# Substitutions in a minibinder against a secreted protein/lipoprotein

The target was a secreted protein/lipoprotein.

Target sequence: MRTRHPRRWTTCLVIAAVAGAAAGCGDGSGPAAGPPARKATDPRQPSADERAAEQAALRAYAGYLDASREASRASDPRHPALARFLADPLLTRVRVTLDQARRHGAVRTGTLRSDPTVTSVSLDTAPPTVDIQDCLDATAYRLVYAKDKRVVPGSGGGRHLATATATRYPDGRWLISTGAAHEDQPC

Starting binder sequence: MKKVKKYSPKEYKLSLKIQQAIYDILYKAFVAAGYGKSDSDKLEEVVEKANDKVDDVFEELQK

Co-folded model of the target and the binder:
């Protein structure tokens, strides 16, 4: 069967592989939160609103990684923290990954290290968005069989590029709505 | 309750890719049909049923 199909949505699928291998952030640390604020009148400096959006987006991203890691410890696709930080289509993609691990009798253990930066802020769009790039280190993040804690063969993670988009919703929350792991792009 | 299955690493990755692709198709169709955030429970139900069929396929491959 010839497989010619629009795979534009599949670029968002790479997060599922990372979510399976690299879901969650090990310590929840955001980017160096604390650079001195730039003057708002500098045309190259972010405005106060843009700085607030960047900080909220990075907090949502850290929450997304933490929620994914927490859910992955039991491979619980209904873990209540997921909906606090994720929105569709990413939320359900993460749930599919967790459900697959559950069906496989597997859970995640170990740590993820995250080093995200904001690459774009779009506050004049509907909805507003912030784009995030991360060098996600999953080298110590293992898929193990729940019964005996034996590492699932071939499940080792790497250190690779990840991307995500935070979206502001009408209730004022920033949630991670899309994302992708680029396992073929080491960092 | 579905029984736990032990996939090989290659089967695990393939099953996950298939399940993610199915979700992408269903999500796109839901959006195109005008379904929104309030319909997420329905989408999740359809996805769960589809993924049960994926498990059936991999069960057959293991025989």
């Amino acid at each position: 069967m010839r497989t010619r199909h629009p795979r534009r949505w599949t670029t968002c699928l790479v997060i599922a592989a990372v979510a399976g291998a690299a879901a969650g952030c090990g310590d929840g640390s955001g980017p160096a939160a604390g650079p001195p604020a730039r003057k708002a009148t500098d045309p190259r400096q972010p405005s106060a609103d843009e700085r607030a959006a960047e900080q909220a987006a990075l907090r949502a991203y850290a929450g997304y990684l933490d929620a994914s890691r927490e859910a992955s410890r039991a491979s619980d696709p209904r873990h209540p923290a997921l909906a606090r930080f994720l929105a569709d289509p990413l939320l359900t993609r993460v749930r599919v990954t967790l459900d697959q691990a559950r069906r496989h009798g597997a859970v995640r253990t170990g740590t993820l290290r995250s080093d995200p930066t904001v690459t774009s802020v779009s506050l004049d769009t509907a909805p507003p968005t912030v784009d995030i790039q991360d060098c996600l280190d999953a080298t110590a993040y293992r898929l193990v069989y729940a019964k005996d804690k034996r590492v699932v063969p071939g499940s080792g993670g790497g250190r690779h590029l990840a991307t995500a988009t935070a979206t502001r919703y009408p209730d004022g929350r920033w949630l991670i709505s899309t994302g992708a792991a680029h396992e073929d792009q080491p960092c | 309750m579905k029984k736990v299955k032990k996939y090989s690493p290659k089967e695990y990755k393939l099953s996950l890719k298939i399940q993610q692709a199915i979700y992408d198709i269903l999500y796109k169709a839901f959006v195109a049909a005008g379904y929104g955030k309030s319909d997420s429970d329905k989408l999740e139900e359809v996805v769960e049923k589809a993924n049960d069929k994926v498990d059936d396929v991999f069960e057959e491959l293991q025989k």

Every structure and every effect on binding described here was computed from a predicted interface, and none was measured.

## The binder helices and their connecting loop

The first mutant carried N51L in binder helix 2, where Asn51 had only grazed target Val96 and Arg103. By prediction, N51L left the binder holding the target less tightly, so the starting design remained the baseline. The mutant could not be placed reliably on the target, and the faint original contacts did not explain the loss.

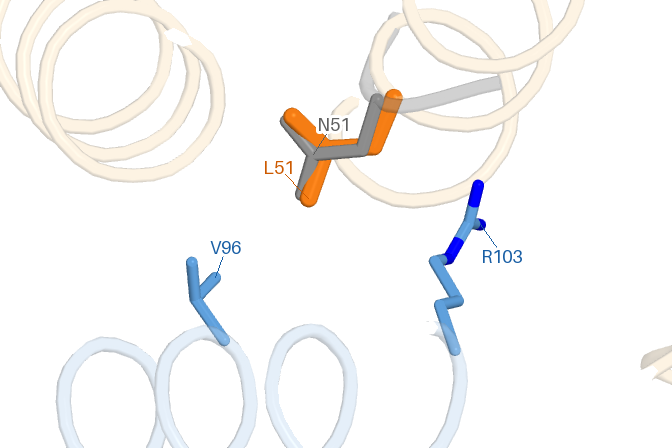
N51L beside target Val96 and Arg103, with the old side chain in gray, the new one in orange and target residues in blue. Here and below, any dashes link polar atoms that lie close in one sampled model; the text counts only contacts that most of the models share.

Y23M replaced a helix 1 tyrosine that lay against target Pro89, Thr92 and Arg93 and hydrogen-bonded to the Pro89 backbone. In its presence, modelled binding appeared greatly enhanced, and this mutant became the baseline. Met23 kept the packing without the hydrogen bond, perhaps because a flexible, nonpolar chain fitted the patch better than a rigid ring. Elsewhere, binder Ser40 gained a hydrogen bond to target Asp88, while binder Tyr7 lost contact with target His104.

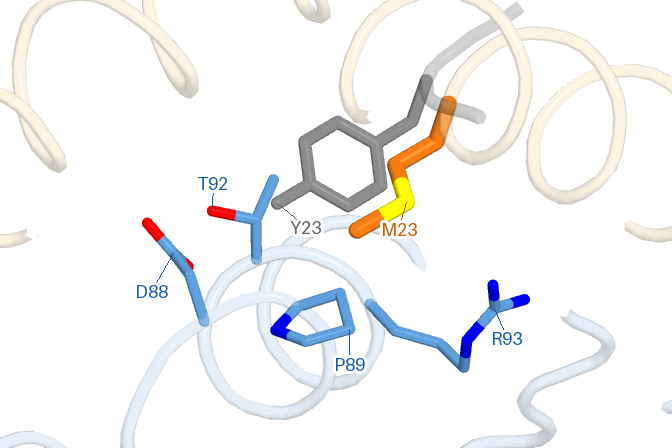
Y23M with target Asp88, Pro89, Thr92 and Arg93.

Q20L and K37N came together. In helix 1, Gln20 had touched target Arg93 and Val96 and hydrogen-bonded to Thr97 and the Arg93 backbone; in the binder's loop, Lys37 had rested on target Tyr169. The pair rendered the binder stickier in the prediction, and both were carried forward. Leu20 kept the packing without the hydrogen bonds, while Asn37 stayed on Tyr169 and bonded to the target's Asp88 backbone. Either a more hydrophobic neighbor for Val96 or the new loop bond could have helped.

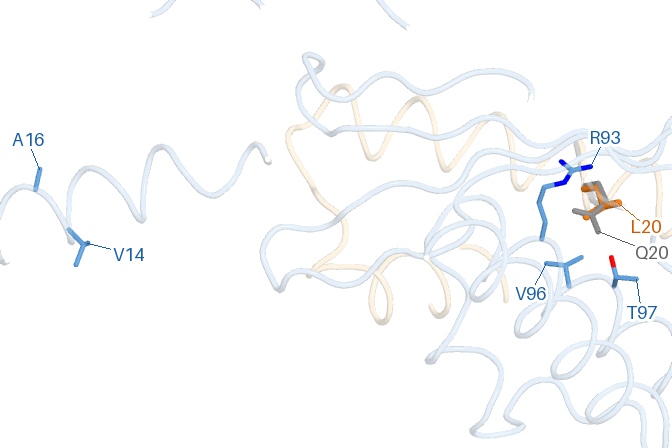
Q20L with target Arg93, Val96 and Thr97.

N37I then replaced the asparagine that linked the loop to target Asp88 and Tyr169. This mutant was expected to keep roughly the affinity of the baseline, which stayed unchanged. Ile37 still leaned on Tyr169 but made no bond to Asp88, suggesting that the bond contributed little.

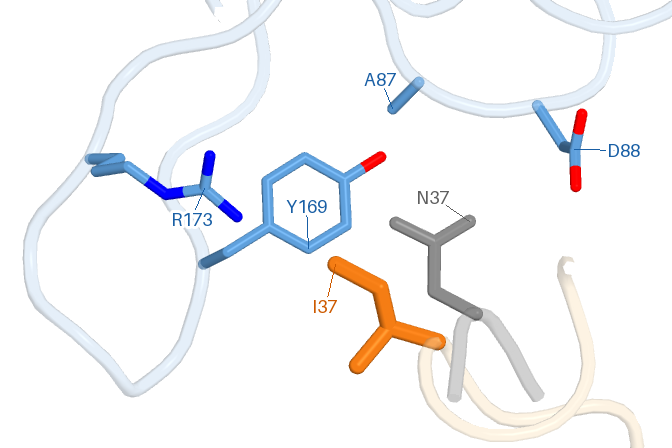
N37I with target Ala87, Asp88, Tyr169 and Arg173.

N37S put a smaller polar residue in place of the same asparagine. Computed against the baseline, the outcome was essentially flat for binding, and Asn37 was retained. Serine also touched target Tyr169 without bonding to Asp88, so quite different side chains seemed able to serve here.

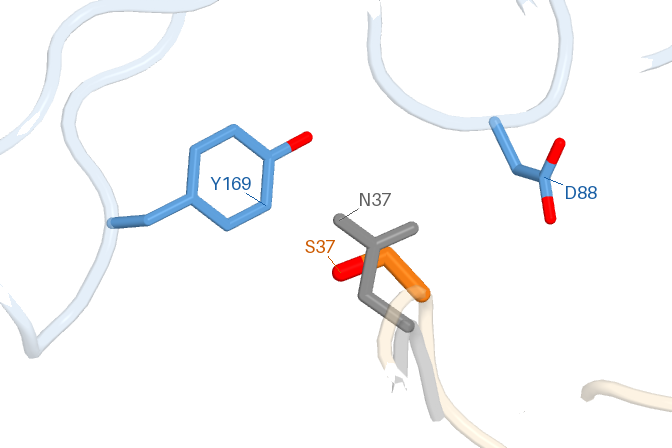
N37S with target Asp88 and Tyr169, the old binder overlaid on the new pose.

L16F and L20S changed two helix 1 leucines: Leu16 had lain against target Thr97 and Gln100, and Leu20 against Arg93 and Val96. With both built in, the target was predicted to find the binder a far looser partner, and neither was kept. The binder shifted, leaving Phe16 without a lasting contact and Ser20 hydrogen-bonded to Arg93. Binder Tyr27 gained a bond to the target's Asp88 backbone, but Pro9 came off target Pro153, and Tyr12 off target Ala101 and Leu143. Extra bulk at position 16, lost hydrophobic surface at 20, or both may have been responsible.

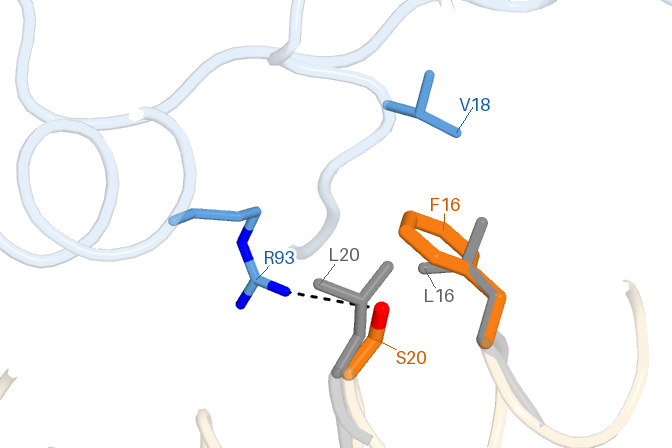
L16F and L20S with target Val18 and Arg93, the old binder overlaid on the new pose.

L20K changed only the leucine lying on target Arg93 and Val96. It probably left the binder far less tightly bound, according to the model, and Leu20 stayed. Lys20 merely brushed target Thr97, and binder Leu16 lost its contact with that residue. A positive charge likely suited neither nonpolar Val96 nor positively charged Arg93.

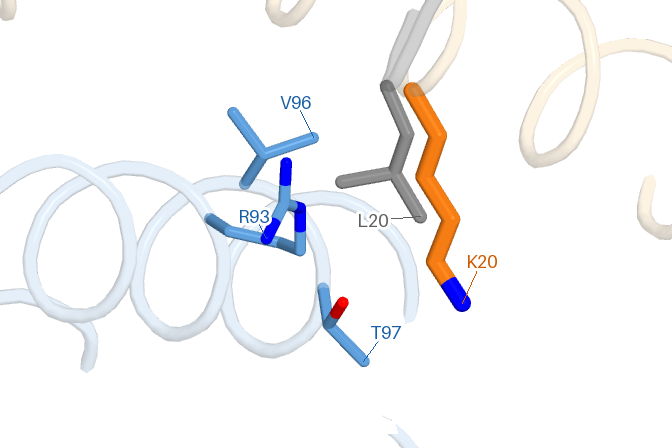
L20K with target Arg93, Val96 and Thr97.

## Around target Gln100 and His104, and along helix 1

Y12Q removed a ring early in helix 1 that nestled among target Gln100, Ala101, His104 and Leu143. With glutamine present, predicted binding appeared sharply diminished, and the baseline stood. No dependable bound arrangement emerged. Glutamine presumably lacked the broad, flat surface needed to cover those residues together.

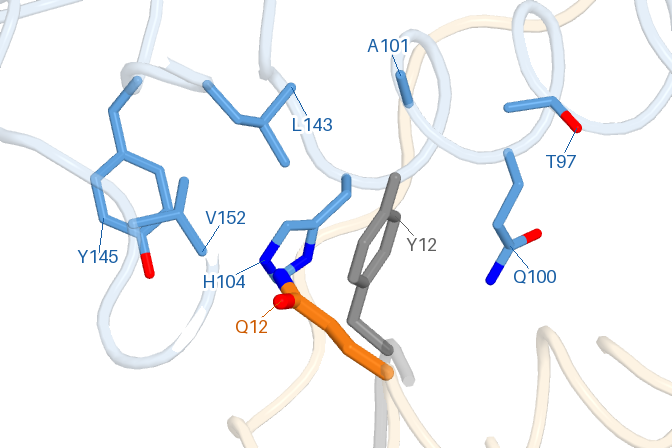
Y12Q overlaid on the earlier pose, with target Gln100, Ala101, His104 and Leu143.

Y12V and Y27V replaced that same ring and another farther along helix 1, which rested on target Asp88 and Pro89. Together they made the modelled binder much less sticky and were set aside. Its position on the target was uncertain. The result fitted a need for a large side chain at position 12, although the two substitutions could not be judged separately.

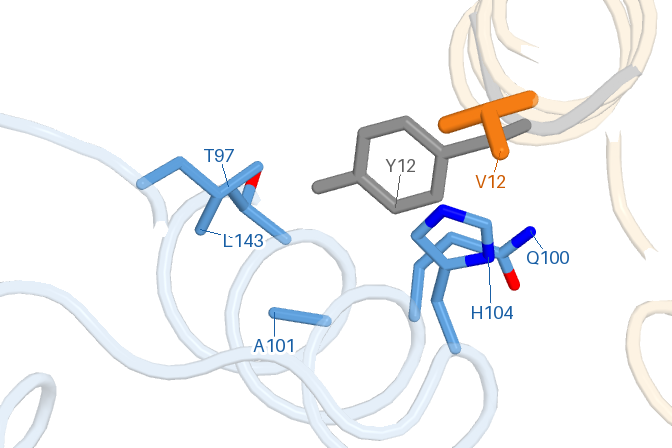
Y12V overlaid on the earlier pose, with target Gln100, Ala101, His104 and Leu143.

K5R lay in the binder's N-terminal loop, where Lys5 formed a backbone-to-backbone hydrogen bond with target Arg103. The mutant was predicted to retain about the baseline's affinity and was not adopted. Arg5 preserved the bond, with its positive charge close to that of Arg103. A contact made through the main chain probably depended little on which basic side chain was attached.

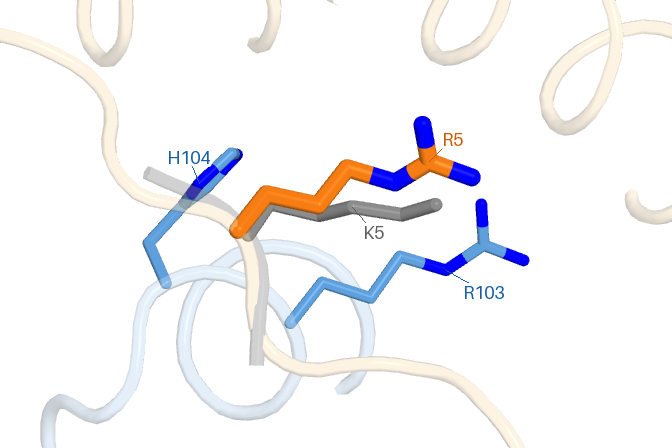
K5R with target Arg103 and His104, the old binder overlaid on the new pose.

Q19L and Y27I were paired in helix 1, where Gln19 had hydrogen-bonded to target Gln100 and Tyr27 had covered target Asp88 and Pro89. Relative to the baseline, the computed outcome was strongly negative for binding, and both were dropped. The complex was too uncertain to show new contacts. Leucine's side chain could not hydrogen-bond and isoleucine offered less surface than tyrosine, so either change might have mattered.

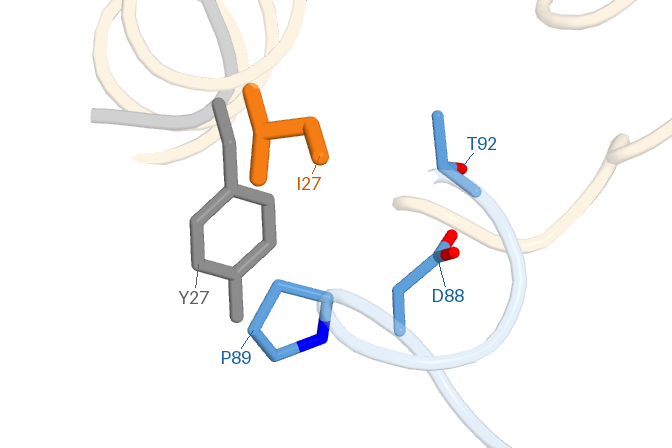
Y27I with target Asp88, Pro89 and Thr92.

The next mutant combined Y12Q, at the ring beside target His104 and Leu143, with E44K in helix 2, where Glu44 formed salt bridges with target Arg78 and Arg95. If given both, the binder was expected to be a much looser partner, so the baseline was kept. No reliable placement was found. Lysine could plausibly have been repelled by the arginines, but Y12Q alone had already caused a large predicted loss, leaving the effect of E44K unknown.

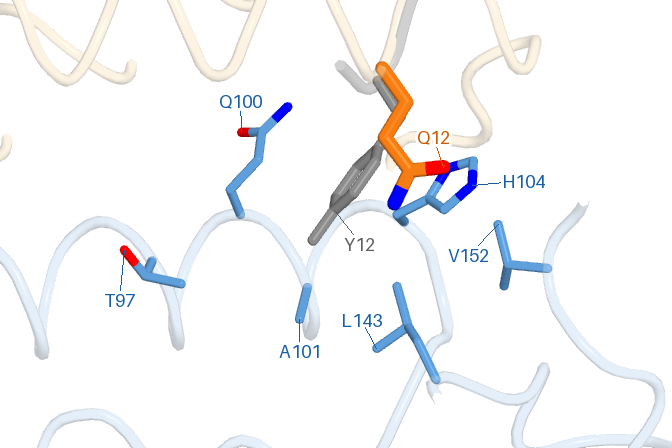
Y12Q overlaid on the earlier pose, with target Thr97, Gln100, His104 and Leu143.

Q19K changed the glutamine bonded to target Gln100, this time on its own. The prediction was that it left the binder gripping more tightly, and it joined the baseline. Lys19 both hydrogen-bonded to Gln100 and lay against it, despite the like charge of target Arg103 nearby. Binder Tyr12 also gained hydrogen bonds, through its own backbone to Gln100 and to the backbone of target Ala101. A long side chain that could still donate a hydrogen bond may have seated this part of the helix better.

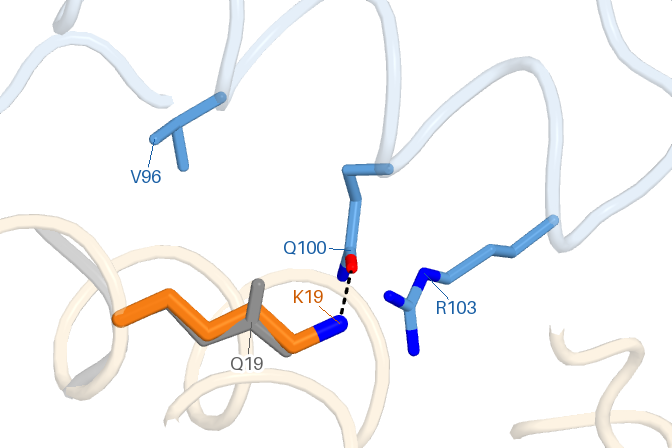
Q19K with target Val96, Gln100 and Arg103, the old binder overlaid on the new pose.

## Charged positions around the interface

E45D shortened a helix 2 glutamate that had no persistent target contact. In its presence, computed binding appeared largely unaffected, and Glu45 stayed. Asp45 formed a salt bridge with target Arg78 while binder Glu44 lost its own to that arginine, and binder Met23 picked up target Val96. One bridge seemed simply to have replaced another.

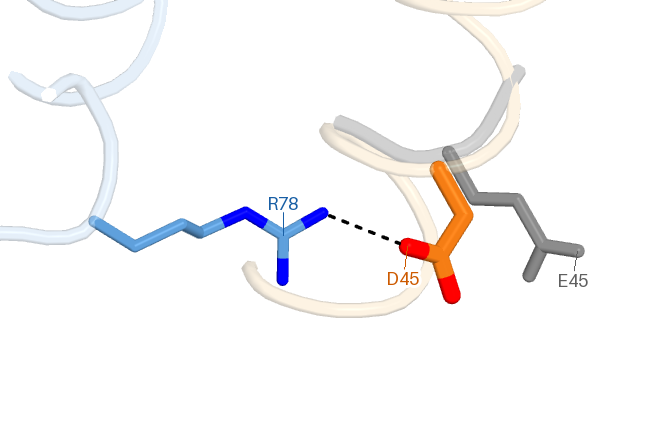
E45D with target Arg78.

K13L and D24Y replaced two charged residues in helix 1. Binder Lys13 had touched the target's Leu13 and hydrogen-bonded to its Gly154 backbone, while binder Asp24 had formed a salt bridge with target Arg93. The pair rendered the binder far less sticky in the model and was not carried forward. No trustworthy pose resulted. Neither new side chain could reproduce the old polar interaction, but which loss mattered was unresolved.

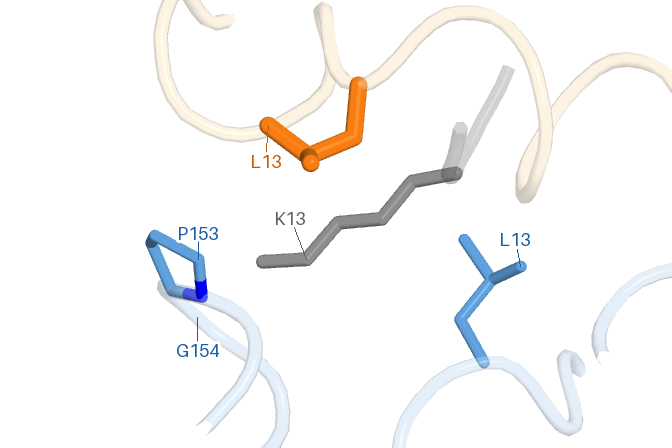
K13L overlaid on the earlier pose, with target Leu13, Pro153 and Gly154.

K6P altered an N-terminal loop lysine that did not consistently reach the target. The mutant was expected to have about the same affinity as the baseline, so Lys6 remained. Pro6 made no lasting contact either, which probably explained why its more restricted backbone was tolerated.

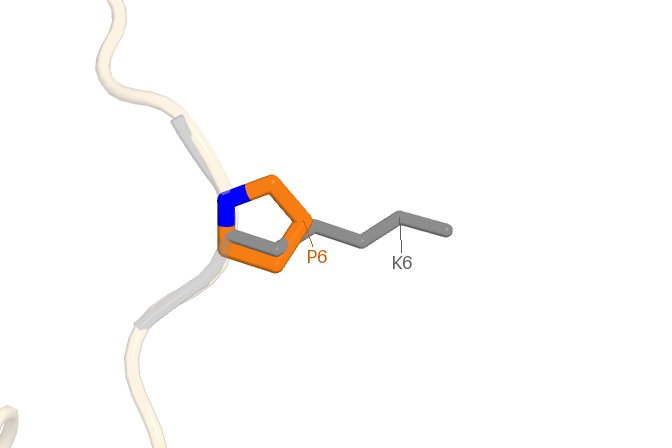
K6P, with no target residue near enough to be drawn.

## The interface as a whole

The best design carried Q19K, Q20L, Y23M and K37N. It ranked far above the starting binder in predicted binding, and its interface was modelled with confidence.

Final binder sequence: MKKVKKYSPKEYKLSLKIKLAIMDILYKAFVAAGYGNSDSDKLEEVVEKANDKVDDVFEELQK

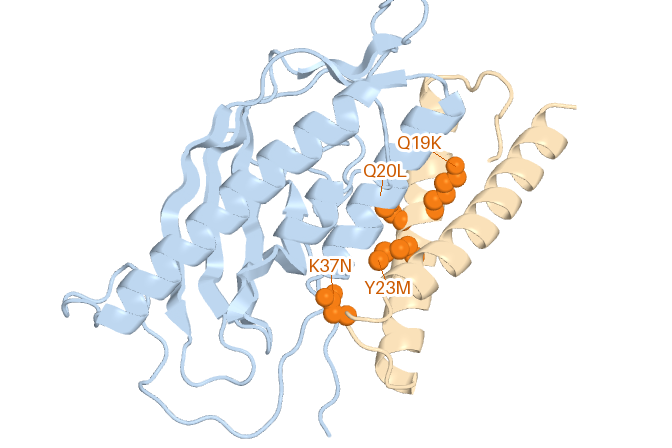
The final complex, with the target in pale blue, the binder in pale orange and side chains that differ from the start as orange spheres.

The predictions favored a largely nonpolar stripe along binder helix 1: Leu16 on target Thr97 and Gln100, Leu20 on Arg93 and Val96, and a flexible Met23 on Pro89, Thr92 and Arg93. They also favored an aromatic ring at binder position 12, against target His104 and Leu143, and a long hydrogen-bond donor at 19, facing target Gln100.

Around that stripe, the preferred design met the target's arginines with acidic side chains: Asp24 at Arg93, Asp41 and Glu44 at Arg78 and Arg95, Glu48 at Arg102, and Asp52 and Asp55 at Arg103. None of those acids was tested alone. Binder positions 5, 6 and 45 tolerated the substitutions tried, and position 37 accepted asparagine, isoleucine or serine about equally.

The predictions argued most directly against glutamine at binder position 12 and lysine at 20, and less strongly against leucine at 51. Binder Lys13, Leu16, Asp24, Tyr27 and Glu44 were changed only in double mutants, all with much weaker predicted binding, so keeping them was the cautious choice.